# Editing a minibinder against a HIRAN domain protein

The target is a HIRAN domain-containing protein from Bacillaceae, possibly just one domain of it. Its binding site consists largely of loops, bordered by helices and strands.

Target sequence: MVKSVLWLIWQNIETRQRYHIGNLYHDQTGYYFEYEKSKKHRGLQEALEQGYCVHLAFPDLKKTYYSPFLFSAFSRRLPSTGRPDFNELLKRYGLSNDYTEMDLLRVTNGRLATDSYEMVAPIFIDDNRFGFDFFVAGWRHYEGEALLETLSSETPVCLKREPKNKQDSFAVRVETEEKNLLGYVPAFYSEFVAEVLDKECTYKLQIDKIDAGAIPQLRMNILVEGYLDHNVDKNVLLNFLPIQEGFEVKVCTN

The starting minibinder has 64 residues and three helices: FEEDKKTLKELREEYKEILREVKKNGLTEEVLKKNAKLYAKQEKAEKEMMEDDYDLYLKFLEDQ

The two are predicted to dock like this:
Amino acid sequence: MVKSVLWLIWQNIETRQRYHIGNLYHDQTGYYFEYEKSKKHRGLQEALEQGYCVHLAFPDLKKTYYSPFLFSAFSRRLPSTGRPDFNELLKRYGLSNDYTEMDLLRVTNGRLATDSYEMVAPIFIDDNRFGFDFFVAGWRHYEGEALLETLSSETPVCLKREPKNKQDSFAVRVETEEKNLLGYVPAFYSEFVAEVLDKECTYKLQIDKIDAGAIPQLRMNILVEGYLDHNVDKNVLLNFLPIQEGFEVKVCTN
Amino acid sequence: FEEDKKTLKELREEYKEILREVKKNGLTEEVLKKNAKLYAKQEKAEKEMMEDDYDLYLKFLEDQ
């Protein structure tokens, strides 16, 4: 049984657009990496059309890679556990002493200075319930900085479709109740969120964290929790399941 | 710390060149060898910066 999943996100340096290109799975037998296989918005197919090549540690786009230990391509992204301030780091990110390497990758995003990759959690989906959190995309370009002193974890925020957005018809605005634009849902989540909004699913939003001292990309984190309506397009749902279609079949036949 | 920043910026440019070679010629044995050498230098510099001061390293990442 898969214990945890992380999405590997690639950012095109020129356009700054982010794409979900692969999945890192962890279960009782070890770690698996495979490239994203759907044709969803901001998936691997769009990334390839936009100039993405491959991750050099994983050159075969069709192979499922296995390792009993976290692949070096990902473990090298983690801070050293022997550093004097490691316990303070755990507390900063809300991790307990029984954290996993997948937990560290999730909370640190596994970024490096020398490439354009990051790791994010998939959308949690269990039966009809869903949940995830995200950092507001594009924060530096909109109204959030001007409002920062008035915003708090208790400030209501709203999601609004922007289907006429020329860059992305799935774009979803993050607004205050006064309709001030704070930024957007990240593009690799936006098709799912658009479906939730279009089908009028029940959900709630909460500002999880505001960090005025952080870089704009990490300035505001929003928690989303809700329930999928029976009218949700099953094809959209399948593209966003934490365990991609067909993965467990491949693992079982080995 | 400042010396490692310059090193990583140079390695990032080398990484971009390797990606251009992959796009043009594919994953040749020569490219894989270049990447392995780059990887070793990159890992050393990243690890040293993380161990020296993780908060400063995070600030460096913000600048990309």

Every structure and outcome here is computed, with no lab measurement behind it. Each round edits the current lead, the best design so far. Residues are the binder's unless marked as the target's.

## Round 1: p.Leu27Asn

With p.Leu27Asn, predicted affinity improves greatly. In the loop after helix 1, Leu27 rests against target Val54 and Pro59. Asparagine instead hydrogen-bonds to the backbone of target Tyr52 and Val54, which leucine's hydrocarbon side chain cannot do.

The binder shifts, and Tyr15 gains hydrogen bonds to target Trp10 and Ser116. The amide probably helps anchor this new pose. The variant becomes the current lead.

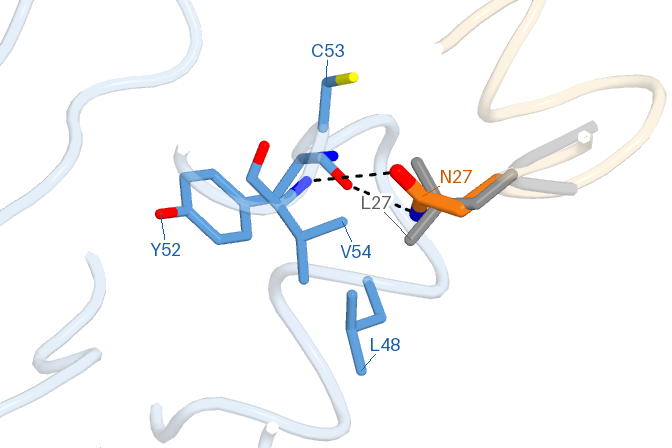
Around p.Leu27Asn, with the old binder overlaid on the new pose, the old side chain is gray, the new one orange, and target Leu48, Tyr52, Cys53 and Val54 blue. These views use one predicted model apiece and draw its polar contacts as dashes; some don't hold up in repeat predictions, and the text doesn't count them.

## Round 2: p.Leu32Arg + p.Leu61Phe

Once p.Leu32Arg + p.Leu61Phe is in the sequence, affinity is expected to be much lower. Leu32 in helix 2 grazes target Cys53 and Val54, while arginine finds no stable partner. In helix 3, Phe61 stays against target Leu112 and Ala113, but its backbone hydrogen bond moves from target Arg111 to Gln217.

Helix 1 also loses contacts. The new charge or the larger ring may disturb the fit, and neither is kept.

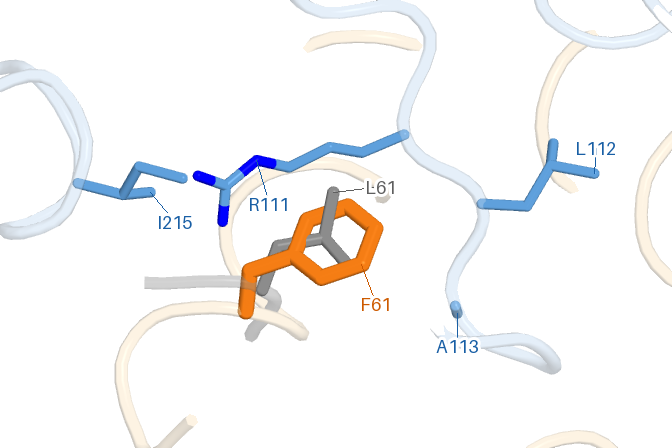
The p.Leu61Phe edit beside target Arg111, Leu112, Ala113 and Ile215.

## Round 3: p.Asn27Leu + p.Asn35His

For p.Asn27Leu + p.Asn35His, the computed call is far worse. Restoring leucine trades the hydrogen bonds to the target's backbone for contact with its Pro59. In helix 2, position 35 moves from target Cys53 to Leu56, and Tyr15 loses the bonds it gained earlier. This looks like round 1 in reverse, though histidine may contribute. The current lead stands.

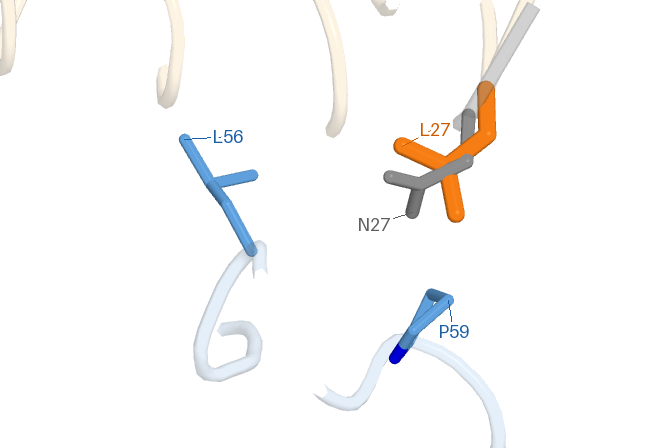
An overlay of p.Asn27Leu near target Leu56 and Pro59.

## Round 4: p.Met50Lys + p.Tyr54Glu

Introducing p.Met50Lys + p.Tyr54Glu leaves predicted binding about the same. Tyr54 in helix 3 lies against target Pro79, Arg83, Leu89 and Tyr93, a patch that glutamate only skims. In helix 2, replacing Met50 exchanges contacts with target Leu78 and Arg83 for a hydrogen bond to the backbone of target Arg76.

A new salt bridge between Asp55 and target Arg83 may help offset the lost packing. Neither edit carries forward.

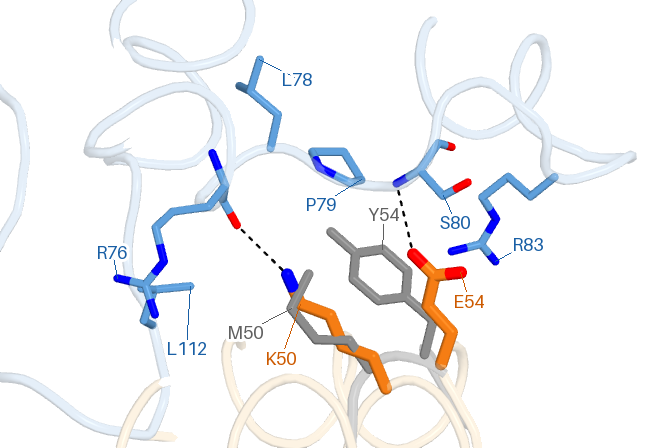
An overlay of p.Met50Lys + p.Tyr54Glu near target Arg76, Leu78, Pro79 and Arg83.

## Round 5: p.Phe60Ile + p.Leu61Ala

The p.Phe60Ile + p.Leu61Ala variant's modelled engagement with the target remains roughly steady. Ile60 hardly reaches target Ala113, which phenylalanine contacts. Ala61 loses the backbone hydrogen bond to target Arg111 but still meets target Leu112 and Ala113. Large side chains seem dispensable on this part of helix 3. The current lead is unchanged.

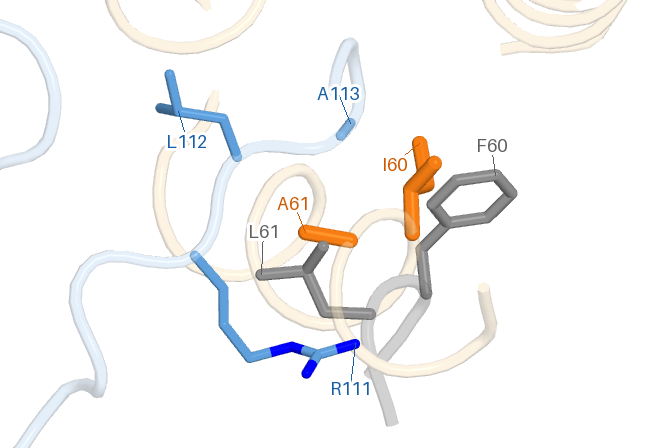
The p.Phe60Ile + p.Leu61Ala edits beside target Arg111, Leu112 and Ala113.

## Round 6: p.Arg20Asn

After p.Arg20Asn, the predicted interaction is essentially undisturbed. Arg20 in helix 1 forms a salt bridge with target Glu14, which the shorter, neutral asparagine gives up. That bridge may be worth little, or Leu19's new contact with the same glutamate may compensate. The current lead keeps arginine.

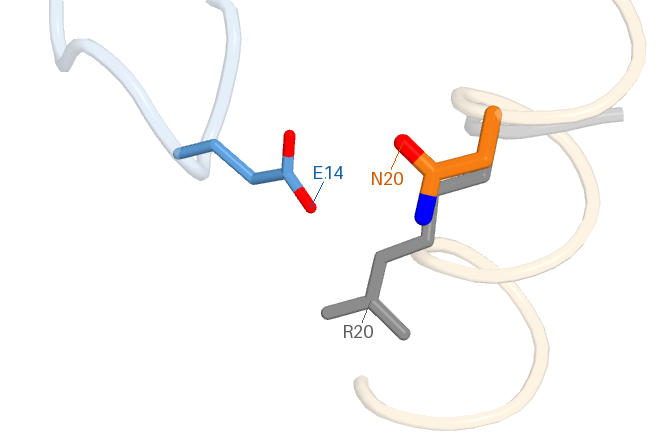
The p.Arg20Asn edit next to target Glu14.

## Round 7: p.Asn27His + p.Gln64Val

With p.Asn27His + p.Gln64Val, predicted affinity worsens sharply. Histidine can form hydrogen bonds, yet here it leaves the backbone of target Tyr52 and Val54 and sits against target Pro59, as leucine does. At the binder's tail, Gln64 only brushes target Arg111, whereas valine contacts target Ala113.

The echo of round 3 suggests that asparagine's size and geometry matter, although valine's share is unknown. Both edits are dropped.

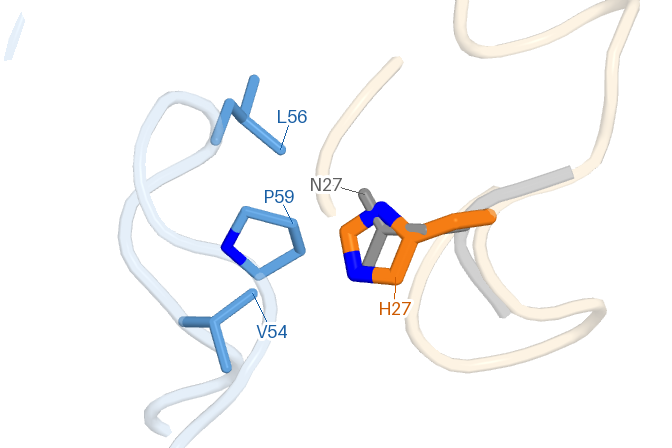
An overlay of p.Asn27His near target Val54, Leu56 and Pro59.

## Round 8: p.Asn35His + p.Phe60Ile

Once p.Asn35His + p.Phe60Ile is in place, expected affinity is lower. His35 keeps asparagine's contact with target Cys53 and adds target Leu56, while Ile60 again nearly loses target Ala113. Elsewhere, Ile18 parts from target Cys53.

Since Ile60 is tolerated in round 5, crowding by the histidine ring is the likelier cause, though it is not tested alone. The current lead stays.

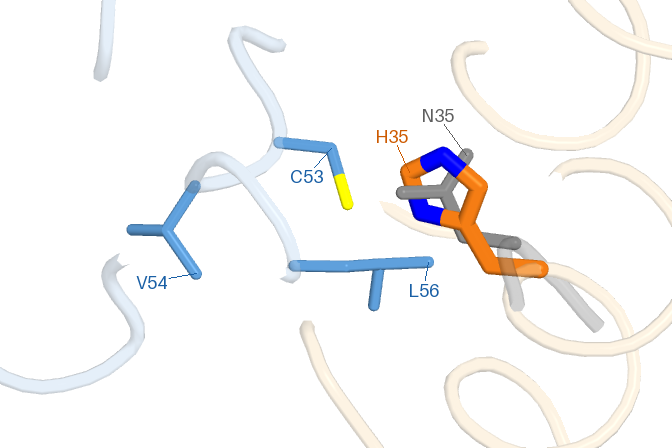
The p.Asn35His edit beside target Cys53, Val54 and Leu56.

## Round 9: p.Tyr15Glu + p.Leu61Val

For p.Tyr15Glu + p.Leu61Val, the computed call is better. In helix 1, Glu15 gives up tyrosine's contacts with target Trp10 and Asp115, but still touches target Ile13 and hydrogen-bonds to target Ser116. Val61 fits against target Arg111, Leu112 and Ala113, without Leu61's backbone bond.

Smaller side chains may let the helices settle more comfortably, as Leu11's new contact with target Thr114 suggests. Neither edit can take sole credit, and both enter the current lead.

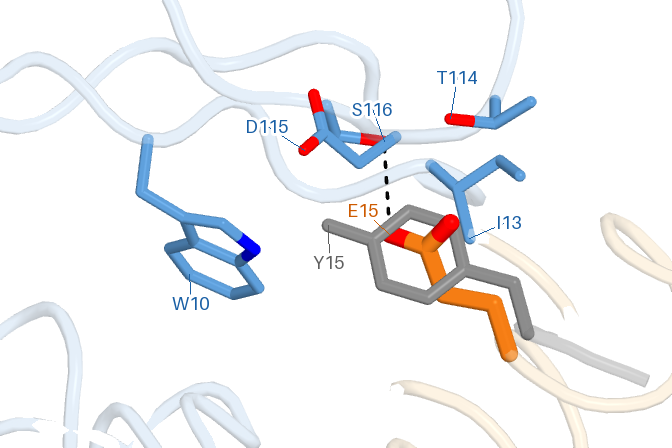
The p.Tyr15Glu edit among target Trp10, Ile13, Thr114, Asp115 and Ser116.

## Round 10: p.Val22Tyr + p.Tyr54Trp

Introducing p.Val22Tyr + p.Tyr54Trp greatly lowers predicted binding. Val22 in helix 1 nestles against target Gly51 and Cys53, but tyrosine retains only the cysteine. Trp54 keeps target Pro79 and swaps target Arg83 for Leu89 and Thr108.

The pose shifts, and Leu8, Leu11 and Arg12 lose contacts, so added bulk plausibly levers helix 1 out of place. Neither edit is kept.

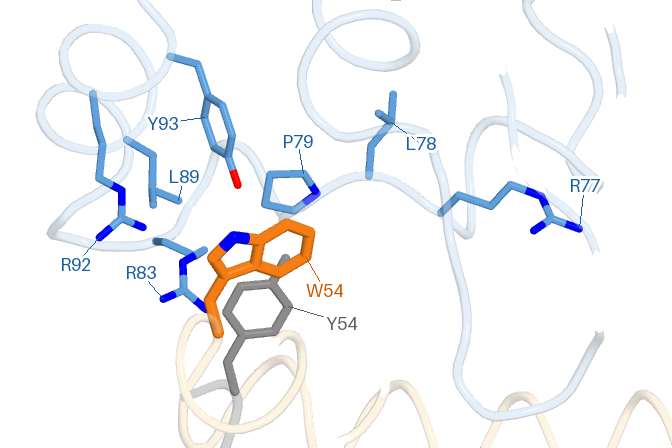
The p.Tyr54Trp edit near target Pro79, Arg83, Leu89 and Tyr93.

## Round 11: p.Leu8Ser + p.Ile18Tyr

The p.Leu8Ser + p.Ile18Tyr variant's modelled engagement fades severely. In the current lead, these helix 1 residues touch separate loops: Leu8 meets target Ala113 and Thr114, and Ile18 meets target Cys53.

The variant cannot be placed reliably, so no new contacts explain the result. Serine may supply too little nonpolar surface, or tyrosine too much bulk. Both are discarded.

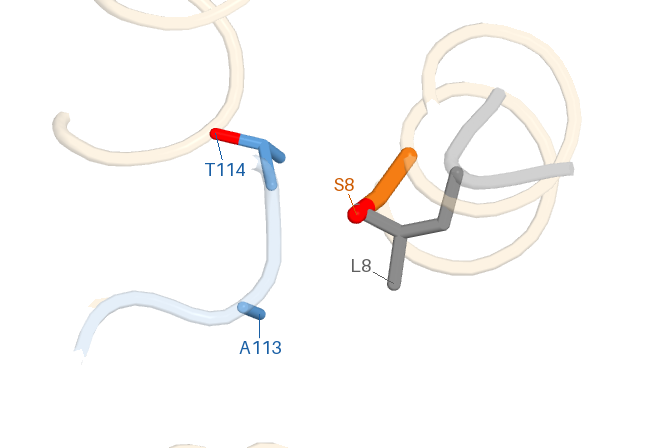
The p.Leu8Ser edit with target Ala113 and Thr114.

## Round 12: p.Lys23Arg + p.Gln42Tyr

Due to p.Lys23Arg + p.Gln42Tyr, the predicted interaction is undermined. Arg23 in helix 1 touches target Gln50 and Gly51, just as lysine does. In helix 2, Tyr42 remains against target Thr114 but lacks glutamine's hydrogen bond to its backbone.

Leu8 and Leu11 also lose that threonine, hinting that the ring displaces its neighbours. The current lead stands.

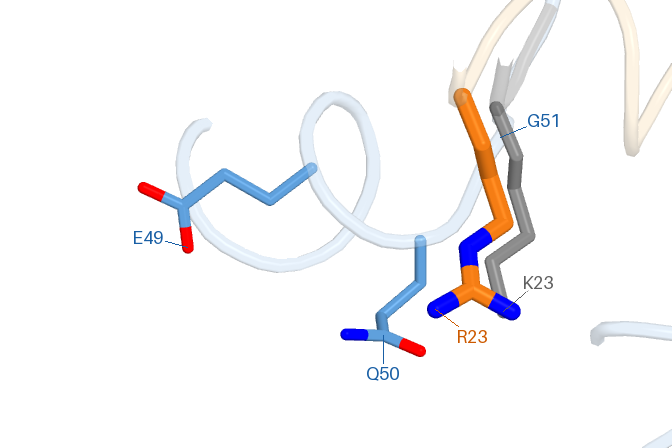
The p.Lys23Arg edit beside target Glu49, Gln50 and Gly51.

## Round 13: p.Lys23His

With p.Lys23His, predicted affinity is roughly maintained. Histidine replaces lysine's packing against target Gln50 and Gly51 with a hydrogen bond to the backbone of target Glu49. The trade appears even, and the current lead keeps lysine.

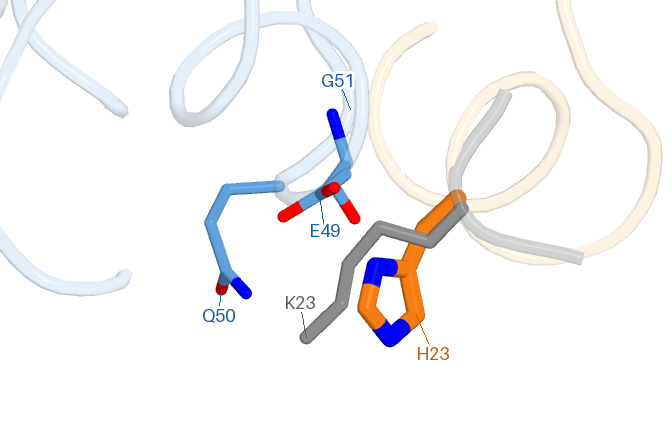
The p.Lys23His edit beside target Glu49, Gln50 and Gly51.

## Round 14: p.Ala36Ile + p.Gln64Leu

Once p.Ala36Ile + p.Gln64Leu is in the sequence, affinity is expected to be lower. Position 36 in helix 2 contacts target Leu56 either way. Gln64, however, now hydrogen-bonds to target Arg16 and the backbone of target Leu112, Ala113 and Asp115, while leucine makes only glancing contacts.

Losing that network is a plausible cost. Isoleucine may also nudge nearby Tyr39, which loses its hydrogen bond to target Arg76. Neither edit carries forward.

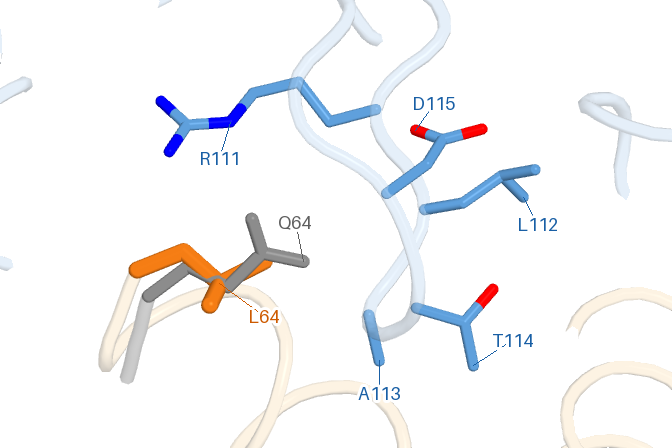
The p.Gln64Leu edit alongside target Arg111 through Asp115.

## Round 15: p.Val22Thr + p.Glu46Asp

For p.Val22Thr + p.Glu46Asp, the computed call is better. Threonine resembles valine in shape and preserves its contacts with target Gly51 and Cys53. In helix 2, Asp46 retains the salt bridge to target Arg76, the contact with target Leu112 and the hydrogen bond to target Thr114, and now also nestles against that threonine.

The shorter acid may fit more snugly, but Lys23 and Val31 also gain contacts around target Gln50 and Cys53, so either edit could be responsible. Both are kept.

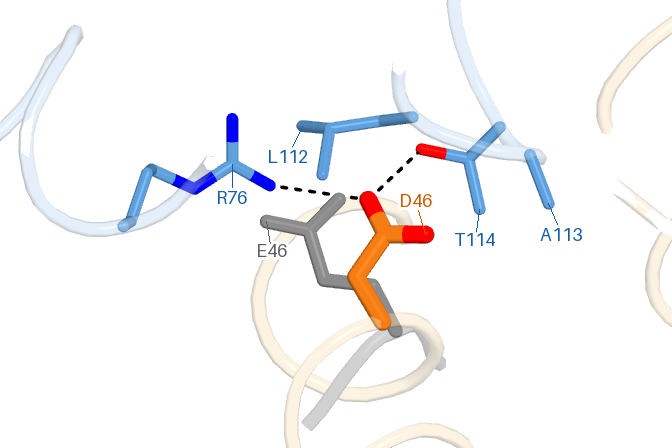
The p.Glu46Asp edit among target Arg76, Leu112, Ala113 and Thr114.

## What this target wants from a binder

The best design comes from round 15 and carries p.Tyr15Glu + p.Val22Thr + p.Leu27Asn + p.Glu46Asp + p.Leu61Val. Its predicted binding is far better than the start's, with a confidently modelled interface.

Final sequence: FEEDKKTLKELREEEKEILRETKKNGNTEEVLKKNAKLYAKQEKADKEMMEDDYDLYLKFVEDQ

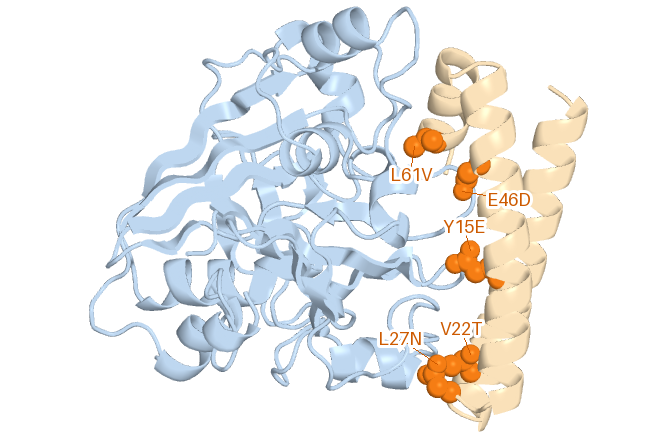
The whole final complex, with the target pale blue, the binder pale orange and side chains that differ from the start as orange spheres.

The predictions favor a binder that holds two target loops with compact side chains and well-placed hydrogen bonds. At the target's Gly51 to Leu56 loop, the clearest preference is Asn27, whose amide suits the exposed backbone. Ile18, Thr22, Asn35 and Ala36 supply the surrounding contacts.

At the target's Arg111 to Ser116 loop, the favored design combines nonpolar Leu8, Leu11 and Val61 with hydrogen bonds from Glu15, Gln42, Asp46 and Gln64. Asp46 also pairs with target Arg76. Positions 20, 23, 50, 54 and 60 each tolerate at least one substitution.

The predictions argue against leucine or histidine at 27. More tentatively, because the evidence comes from paired edits, they disfavor rings at 18, 22, 35, 42 and 61, serine at 8, and nonpolar replacements for Gln64.